# Mutating a nanobody against a DUF5655 protein

The surface this nanobody covers runs from a helix, through a short loop, onto a neighbouring strand, and mixes charged side chains with hydrophobic ones. It belongs to a DUF5655 domain-containing protein from unclassified Candidatus Bathyarchaeota.

Target sequence: MRERLESLLERYSDIIASVEEFSLVERPGVAVLRLKLNLRDASTLYIREIWVRGRLEAYSYYRIVEGEVSEGWNNARHHPDIRTFPHHKHVGGRVEPLETPSLEAFLEAVRRALEDQAGEVRDRS

Starting binder: QVQLVESGGSLVQPGGSLRLSCAASGRTFLIKSMGWFRQAPGKEREFVAAIEWTGGTTNYADSAKGRFTLSRDNTKNTVYLQMNSLKPDDTAVYYCAARNALREHTGRYDADYWGQGTQVTVSS

In silico complex, binder last:
Amino acid sequence: MRERLESLLERYSDIIASVEEFSLVERPGVAVLRLKLNLRDASTLYIREIWVRGRLEAYSYYRIVEGEVSEGWNNARHHPDIRTFPHHKHVGGRVEPLETPSLEAFLEAVRRALEDQAGEVRDRS
Amino acid sequence: QVQLVESGGSLVQPGGSLRLSCAASGRTFLIKSMGWFRQAPGKEREFVAAIEWTGGTTNYADSAKGRFTLSRDNTKNTVYLQMNSLKPDDTAVYYCAARNALREHTGRYDADYWGQGTQVTVSS
């Protein structure tokens, strides 16, 4: 688990400023990950995962920008009408389908959002 | 992983001052805290000062309080140890050290990355 996480965070080191909080509790057949990342744009990622017998049982991936939720992915069973139930994402106050829920996909989505923001700043210079 | 390079160690007279620096490179997003330890010949390595990367909280050993100041450059992953009112007892090899944010630490003196050390000699 830890080696996977270190390798993944290195791949996204271009957007990560620091690891503010980290907790990994491992028991036979169960792992619980909590991670808080400070990004270079001053936004924050809150990451939680629960693994049971090698399968991702529950997750919550949230990006917070200036104290507000910008985007959040989770599998809480609150949205039965979503095509990908229980998997879903929160964007702009709406609930949308989430086809490929993974931490890697979330970090990729965040990287692209930051690249779009950087492109806007450079265009204005 | 994370590489630490110290500089600034020198020979000074008692009462003098020195400024040590430590530059971090590599996977610097892993740094949780950085600081300084020292080891005099025939003695155990001892903690001097450390700064937390988030929040900037500093901690000093009693022997350093009031004489040494630890600071960092947020843009360069570099910490500085300003040492004033130096005494012969401060003679030691000074090591930069850092903690990895993804590792557990159980003691005050537990660190994951170490520099090569820089010699500080206080002698008349």

All structures and binding outcomes here are computed, not measured. Residues are numbered sequentially along each chain, not by an antibody scheme. Each mutant is built on the best design so far, the incumbent, and compared with it.

## 1. R27Q/R103L

Binder Arg27, in CDR1, lies against target Glu10 and forms a salt bridge with it, while Arg103, in CDR3, only grazes target Glu6. With R27Q/R103L, binding is expected to decrease, so the starting design stays.

The mutant cannot be placed reliably on the target. Losing positive charge beside an acidic helix is a plausible cause, though the mutations cannot be judged separately.

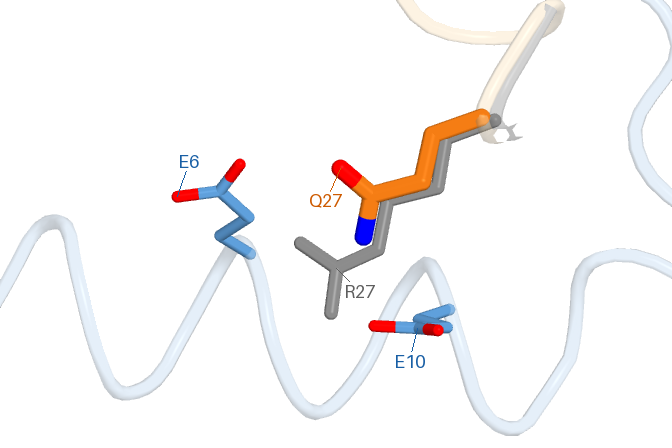
R27Q near target Glu6 and Glu10, with the old side chain gray, the new one orange and target residues blue. Throughout, dashed lines are the polar contacts of just the one model drawn; a bond that most other predictions lack is treated as absent in the text.

## 2. F29Y/L102M

Binder Phe29, in CDR1, rests on target Leu9, Glu10, Ser13 and Ile16. Leu102, in CDR3, touches target Glu6, Val19 and Phe22, and its backbone hydrogen-bonds to Arg2. In a word, the prediction is better, and both mutations carry forward.

Tyr29 keeps the ring's contacts, adding a hydrogen bond to the backbone of target Glu10 and a backbone-to-backbone bond with Val19. Met102 retains target Arg2 and Phe22 but trades Glu6 and Val19 for Leu9. Either the added bonds or the shifted packing could account for the gain.

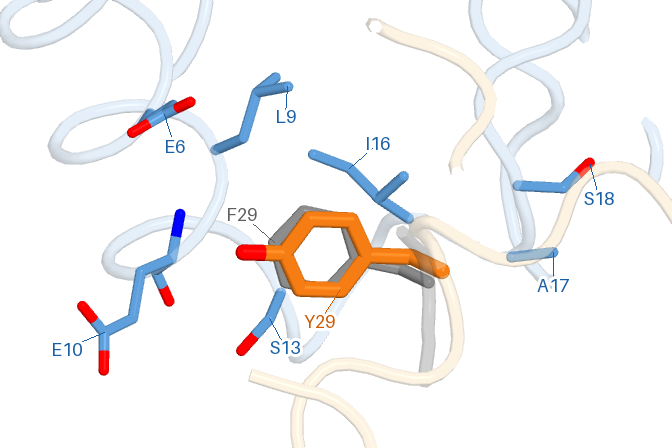
F29Y among target Leu9, Glu10, Ser13 and Ile16.

## 3. A101L/M102E

In CDR3, binder Ala101 sits against target Val19, and Met102 against target Leu9 and Phe22. The sequence containing A101L/M102E is predicted to bind far more loosely and is dropped.

No dependable pose emerges. Leucine may crowd the strand, glutamate may be costly to bury against hydrophobic side chains, or both.

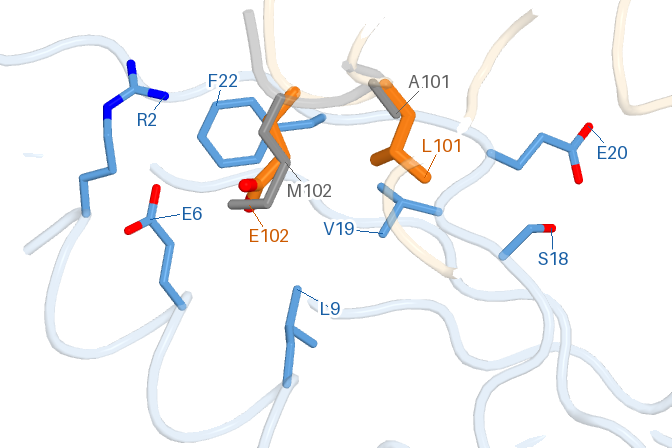
A101L/M102E laid onto the incumbent's pose, near target Leu9, Val19 and Phe22.

## 4. Y29N

Consider Y29N, which removes the binder's ring from target Leu9, Glu10, Ser13 and Ile16. Predicted affinity is lowered, and Tyr29 stays.

Asn29 hydrogen-bonds to the backbone of target Leu9 and Ile16. Elsewhere, Met102 reaches target Val19 and Arg103 forms a salt bridge with target Glu6. These additions apparently cannot replace the tyrosine's broad packing and its bonds.

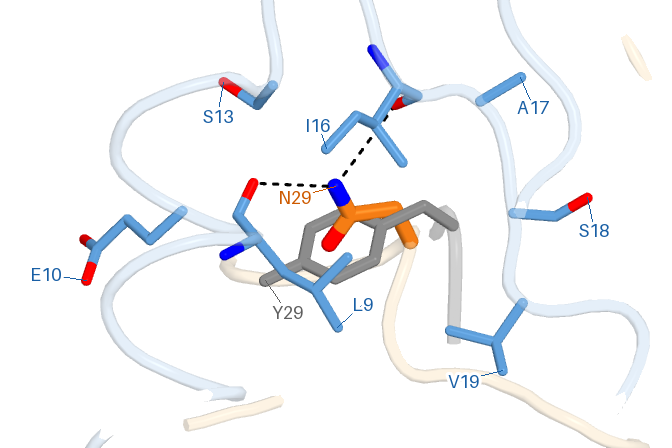
Y29N beside target Leu9, Ser13 and Ile16.

## 5. Y29F/A101H

Binder Tyr29, which bonds to the backbone of target Glu10, loses its hydroxyl, and Ala101, against target Val19, becomes histidine. Y29F/A101H versus the incumbent in modelled binding: a large advantage to the incumbent.

The binder's placement becomes uncertain. Phe29 is compatible with the starting interface, so I suspect crowding at position 101, although neither mutant that enlarges it does so alone.

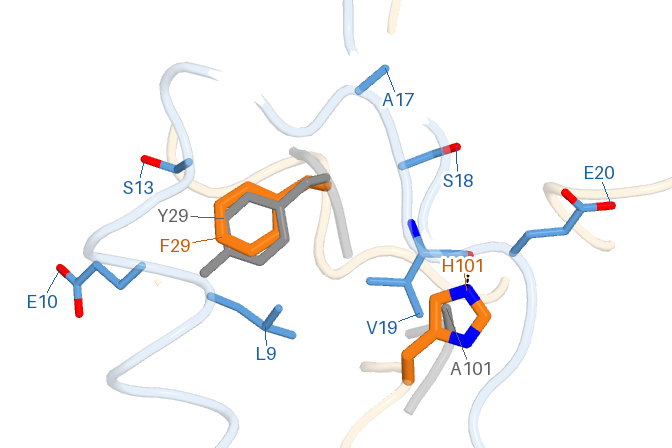
Y29F/A101H with target Leu9, Glu10 and Val19.

## 6. G55S/M102L

Binder Gly55, in CDR2, has no lasting target contact, while Met102 touches target Leu9 and Phe22. Once G55S/M102L is introduced, binding is expected to stay about level, and the incumbent is kept.

Ser55 also finds no steady partner. Leu102 preserves the methionine's contacts and adds target Glu6. Leucine and methionine look roughly interchangeable here, probably because they are similar in size and hydrophobicity.

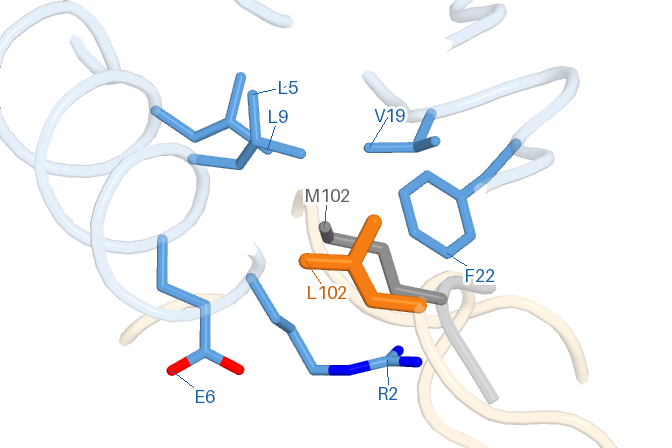
M102L among target Arg2, Glu6, Leu9 and Phe22.

## 7. R27I

Binder Arg27, the salt-bridge partner of target Glu10, becomes isoleucine. My one-word summary of the computed result is worse, so arginine remains.

Ile27 still leans on target Glu10, while Tyr29 gains packing with target Val19 and Met102 with target Leu5. Charge pairing seems to be worth more than this extra nonpolar contact.

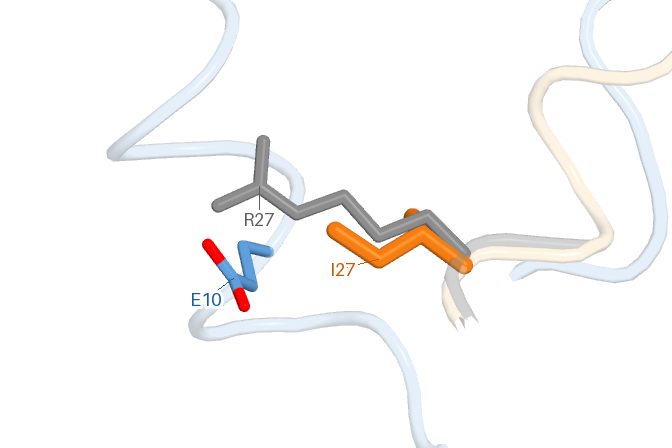
R27I next to target Glu10.

## 8. Y29H/M102H

Histidine replaces both binder Tyr29, which spans the target's helix and loop, and Met102, which meets target Leu9 and Phe22. This sequence is modelled as binding much more loosely, and neither mutation is kept.

There is no trustworthy pose to inspect. Histidine is fairly polar and may be a poor match for the hydrophobic surface around target Leu9 at either position.

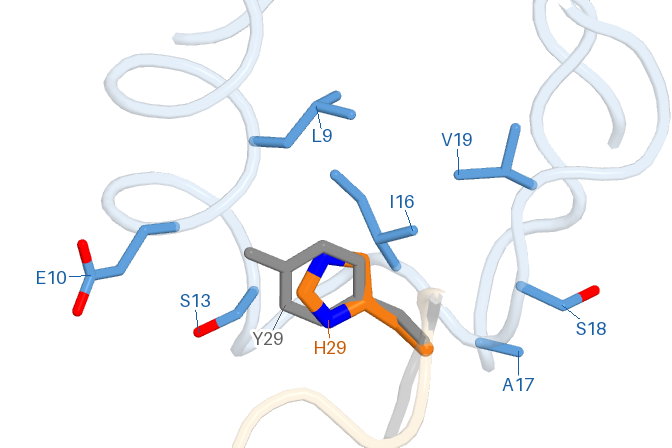
Y29H superimposed on the incumbent's pose, near target Leu9, Ser13 and Ile16.

## 9. Y29S/T54R

Consider Y29S/T54R, which takes the binder's ring off target Leu9 and Ile16 and replaces Thr54, a CDR2 residue touching target Glu20. Computed affinity is sharply lowered, leaving the incumbent in place.

The mutant settles into no clear position. Arginine could in principle pair with target Glu20, but nothing shows that it does. Lost ring packing is a likely contributor, as with Y29N.

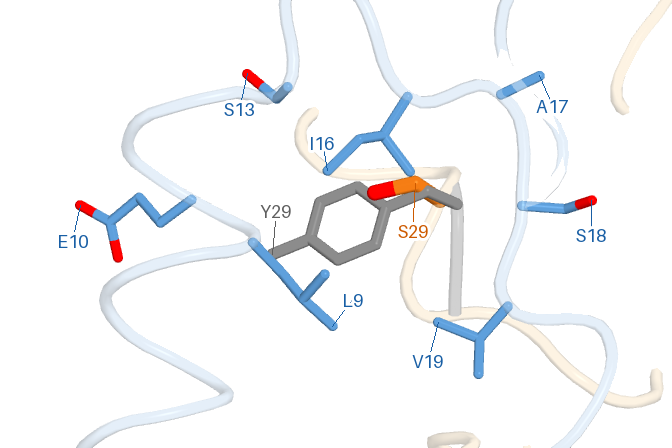
Y29S near target Leu9, Glu10 and Ile16.

## 10. M102D

Binder Met102, lying against target Leu9 and Phe22 with its backbone bonded to Arg2, becomes aspartate. M102D versus the incumbent: predicted binding heavily favors the incumbent.

This mutation alone leaves the pose unresolved. A short, charged side chain probably cannot cover the hydrophobic patch, and nearby target Glu6 may repel it.

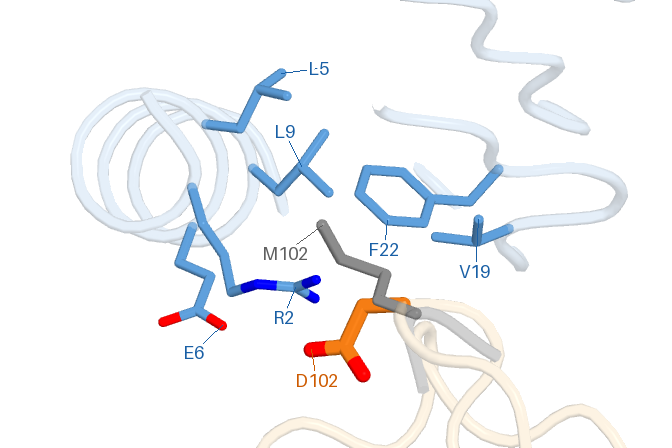
M102D laid onto the incumbent's pose, among target Glu6, Leu9 and Phe22.

## 11. W53R

Binder Trp53, in CDR2, only brushes target Ser18. With W53R in place, binding is expected to increase, and this mutant becomes the incumbent.

Arg53 makes fuller contact with target Ser18. That modest change hardly explains the gain by itself. Positive charge may suit the acidic surroundings, though no salt bridge appears.

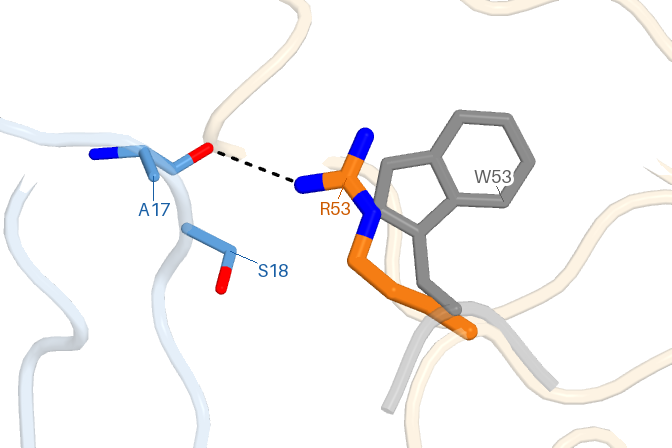
W53R beside target Ala17 and Ser18.

## 12. T54F/M102L

Binder Thr54 touches target Glu20, and in this incumbent Met102 contacts target Glu6, Leu9 and Phe22. Summed up in a word, the prediction for T54F/M102L is better. Both mutations are adopted.

Phe54 spreads across target Ser18, Val19 and Glu20, while Arg53 loses its hold on Ser18. Leu102 reproduces the methionine's contacts. A broad ring covering the strand is the likelier source of the gain, given the level result of mutant 6, but T54F is not tested alone.

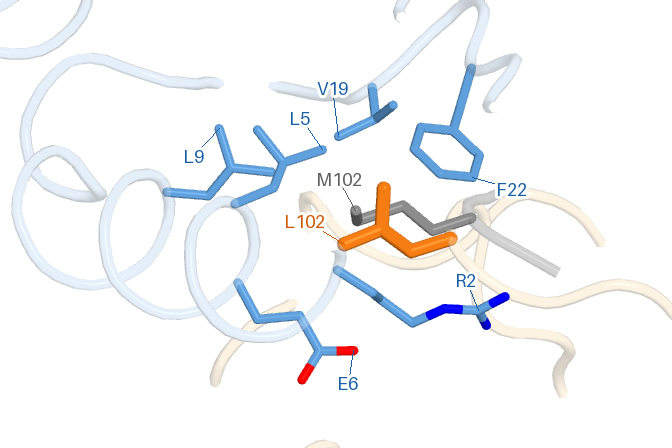
M102L with target Arg2, Glu6, Leu9 and Phe22.

## 13. R27T/F54V

Binder Arg27 pairs with target Glu10, and Phe54 covers target Ser18 through Glu20. The sequence carrying R27T/F54V is predicted to bind more loosely and is set aside.

Thr27 makes no stable contact, and Val54 reaches only target Glu20. Target Ser18 regains binder Arg53 but loses Tyr29. The missing salt bridge and the reduced strand coverage may both contribute.

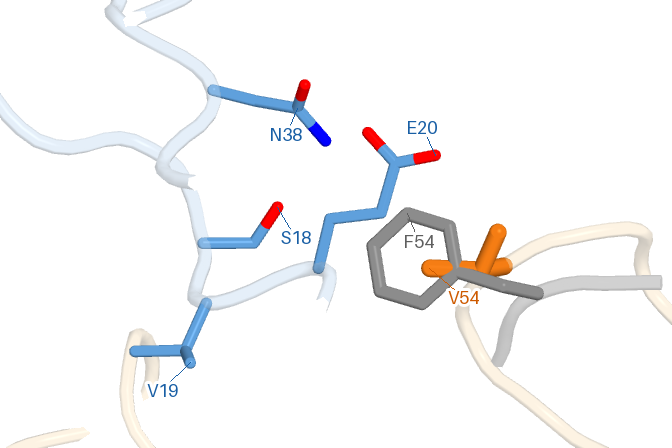
F54V over target Ser18, Val19 and Glu20.

## 14. F54N/A111F

Consider F54N/A111F, which removes the binder's ring from target Ser18, Val19 and Glu20 and enlarges Ala111, a CDR3 residue with no steady target partner. Modelled affinity is lowered, so the incumbent stands.

Asn54 touches only target Glu20, and Phe111 remains unengaged. Arg53 returns to target Ser18, while Leu102 loses target Glu6. Reduced strand coverage again fits, although an indirect effect of Phe111 is possible.

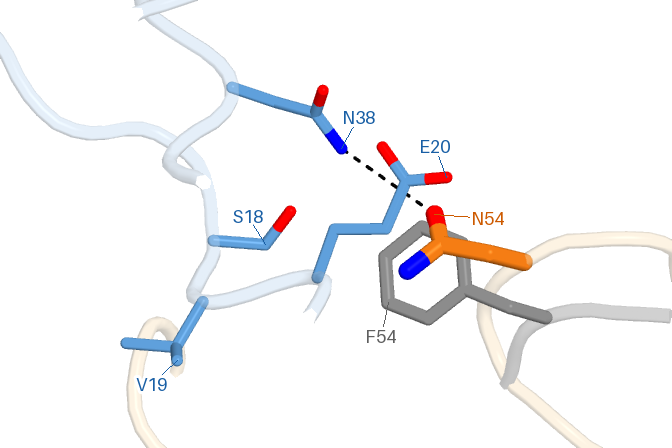
F54N near target Ser18, Val19, Glu20 and Asn38.

## 15. Y29A/F54Y

Binder Tyr29 now rests on target Leu9, Ser13, Ile16 and Ser18, and Phe54 on the adjoining strand. Y29A/F54Y versus the incumbent in predicted binding: the incumbent wins by a wide margin.

Ala29 keeps only the backbone bond with target Val19. Tyr54 touches target Ser18, Glu20 and Asn38 and hydrogen-bonds to Ser18 and Asn38, but leaves Val19. Arg53 also meets target Ser18. The new polar contacts apparently cannot offset the lost packing.

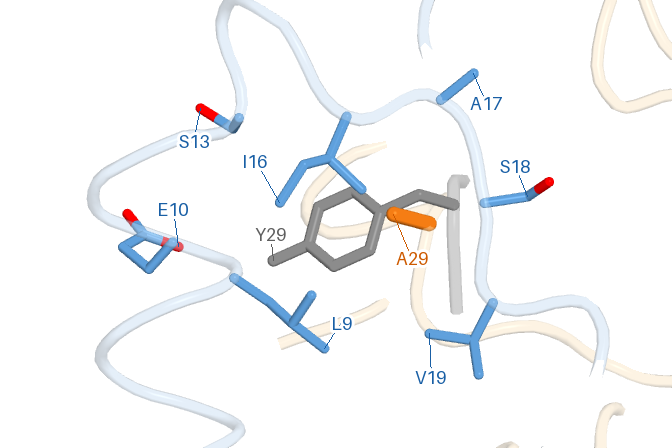
Y29A among target Leu9, Ser13, Ile16 and Val19.

## What this target wants from a binder

The best design is mutant 12, which carries F29Y/W53R/T54F relative to the start, with position 102 back at leucine. It is predicted to bind far better than the starting design, and its interface is modelled with confidence.

Final binder: QVQLVESGGSLVQPGGSLRLSCAASGRTYLIKSMGWFRQAPGKEREFVAAIERFGGTTNYADSAKGRFTLSRDNTKNTVYLQMNSLKPDDTAVYYCAARNALREHTGRYDADYWGQGTQVTVSS

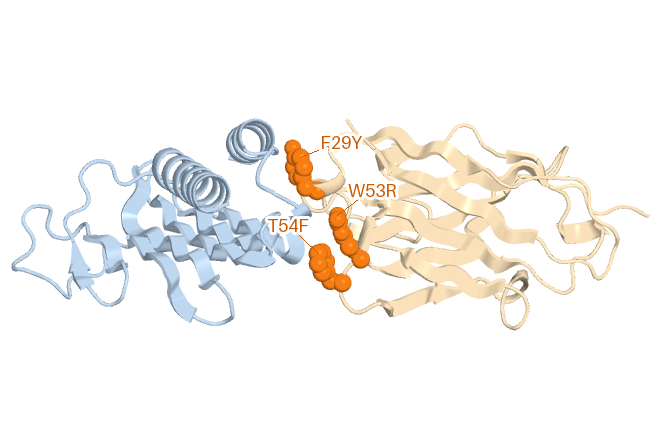
The whole final complex, with the target pale blue, the binder pale orange and the side chains of F29Y/W53R/T54F as orange spheres.

The predictions favor an interface carried by binder positions 27, 29, 54, 101 and 102. Along the helix, they favor arginine at 27 to pair with target Glu10, and leucine or methionine at 102 to cover target Leu9 and Phe22 while the backbone bonds to Arg2. They also favor broad rings: tyrosine at 29, where helix meets loop, and phenylalanine at 54, across the strand. Alanine fits at 101 against target Val19, and arginine is preferred to tryptophan at 53, although it has no steady contact in the final complex.

They disfavor removing the charge at 27, shrinking the ring at 29 and placing an acid at 102. Smaller side chains at 54 and bulky ones at 101 also look unfavorable, though that evidence comes only from paired mutations. In these models, new hydrogen bonds do not make up for lost aromatic packing.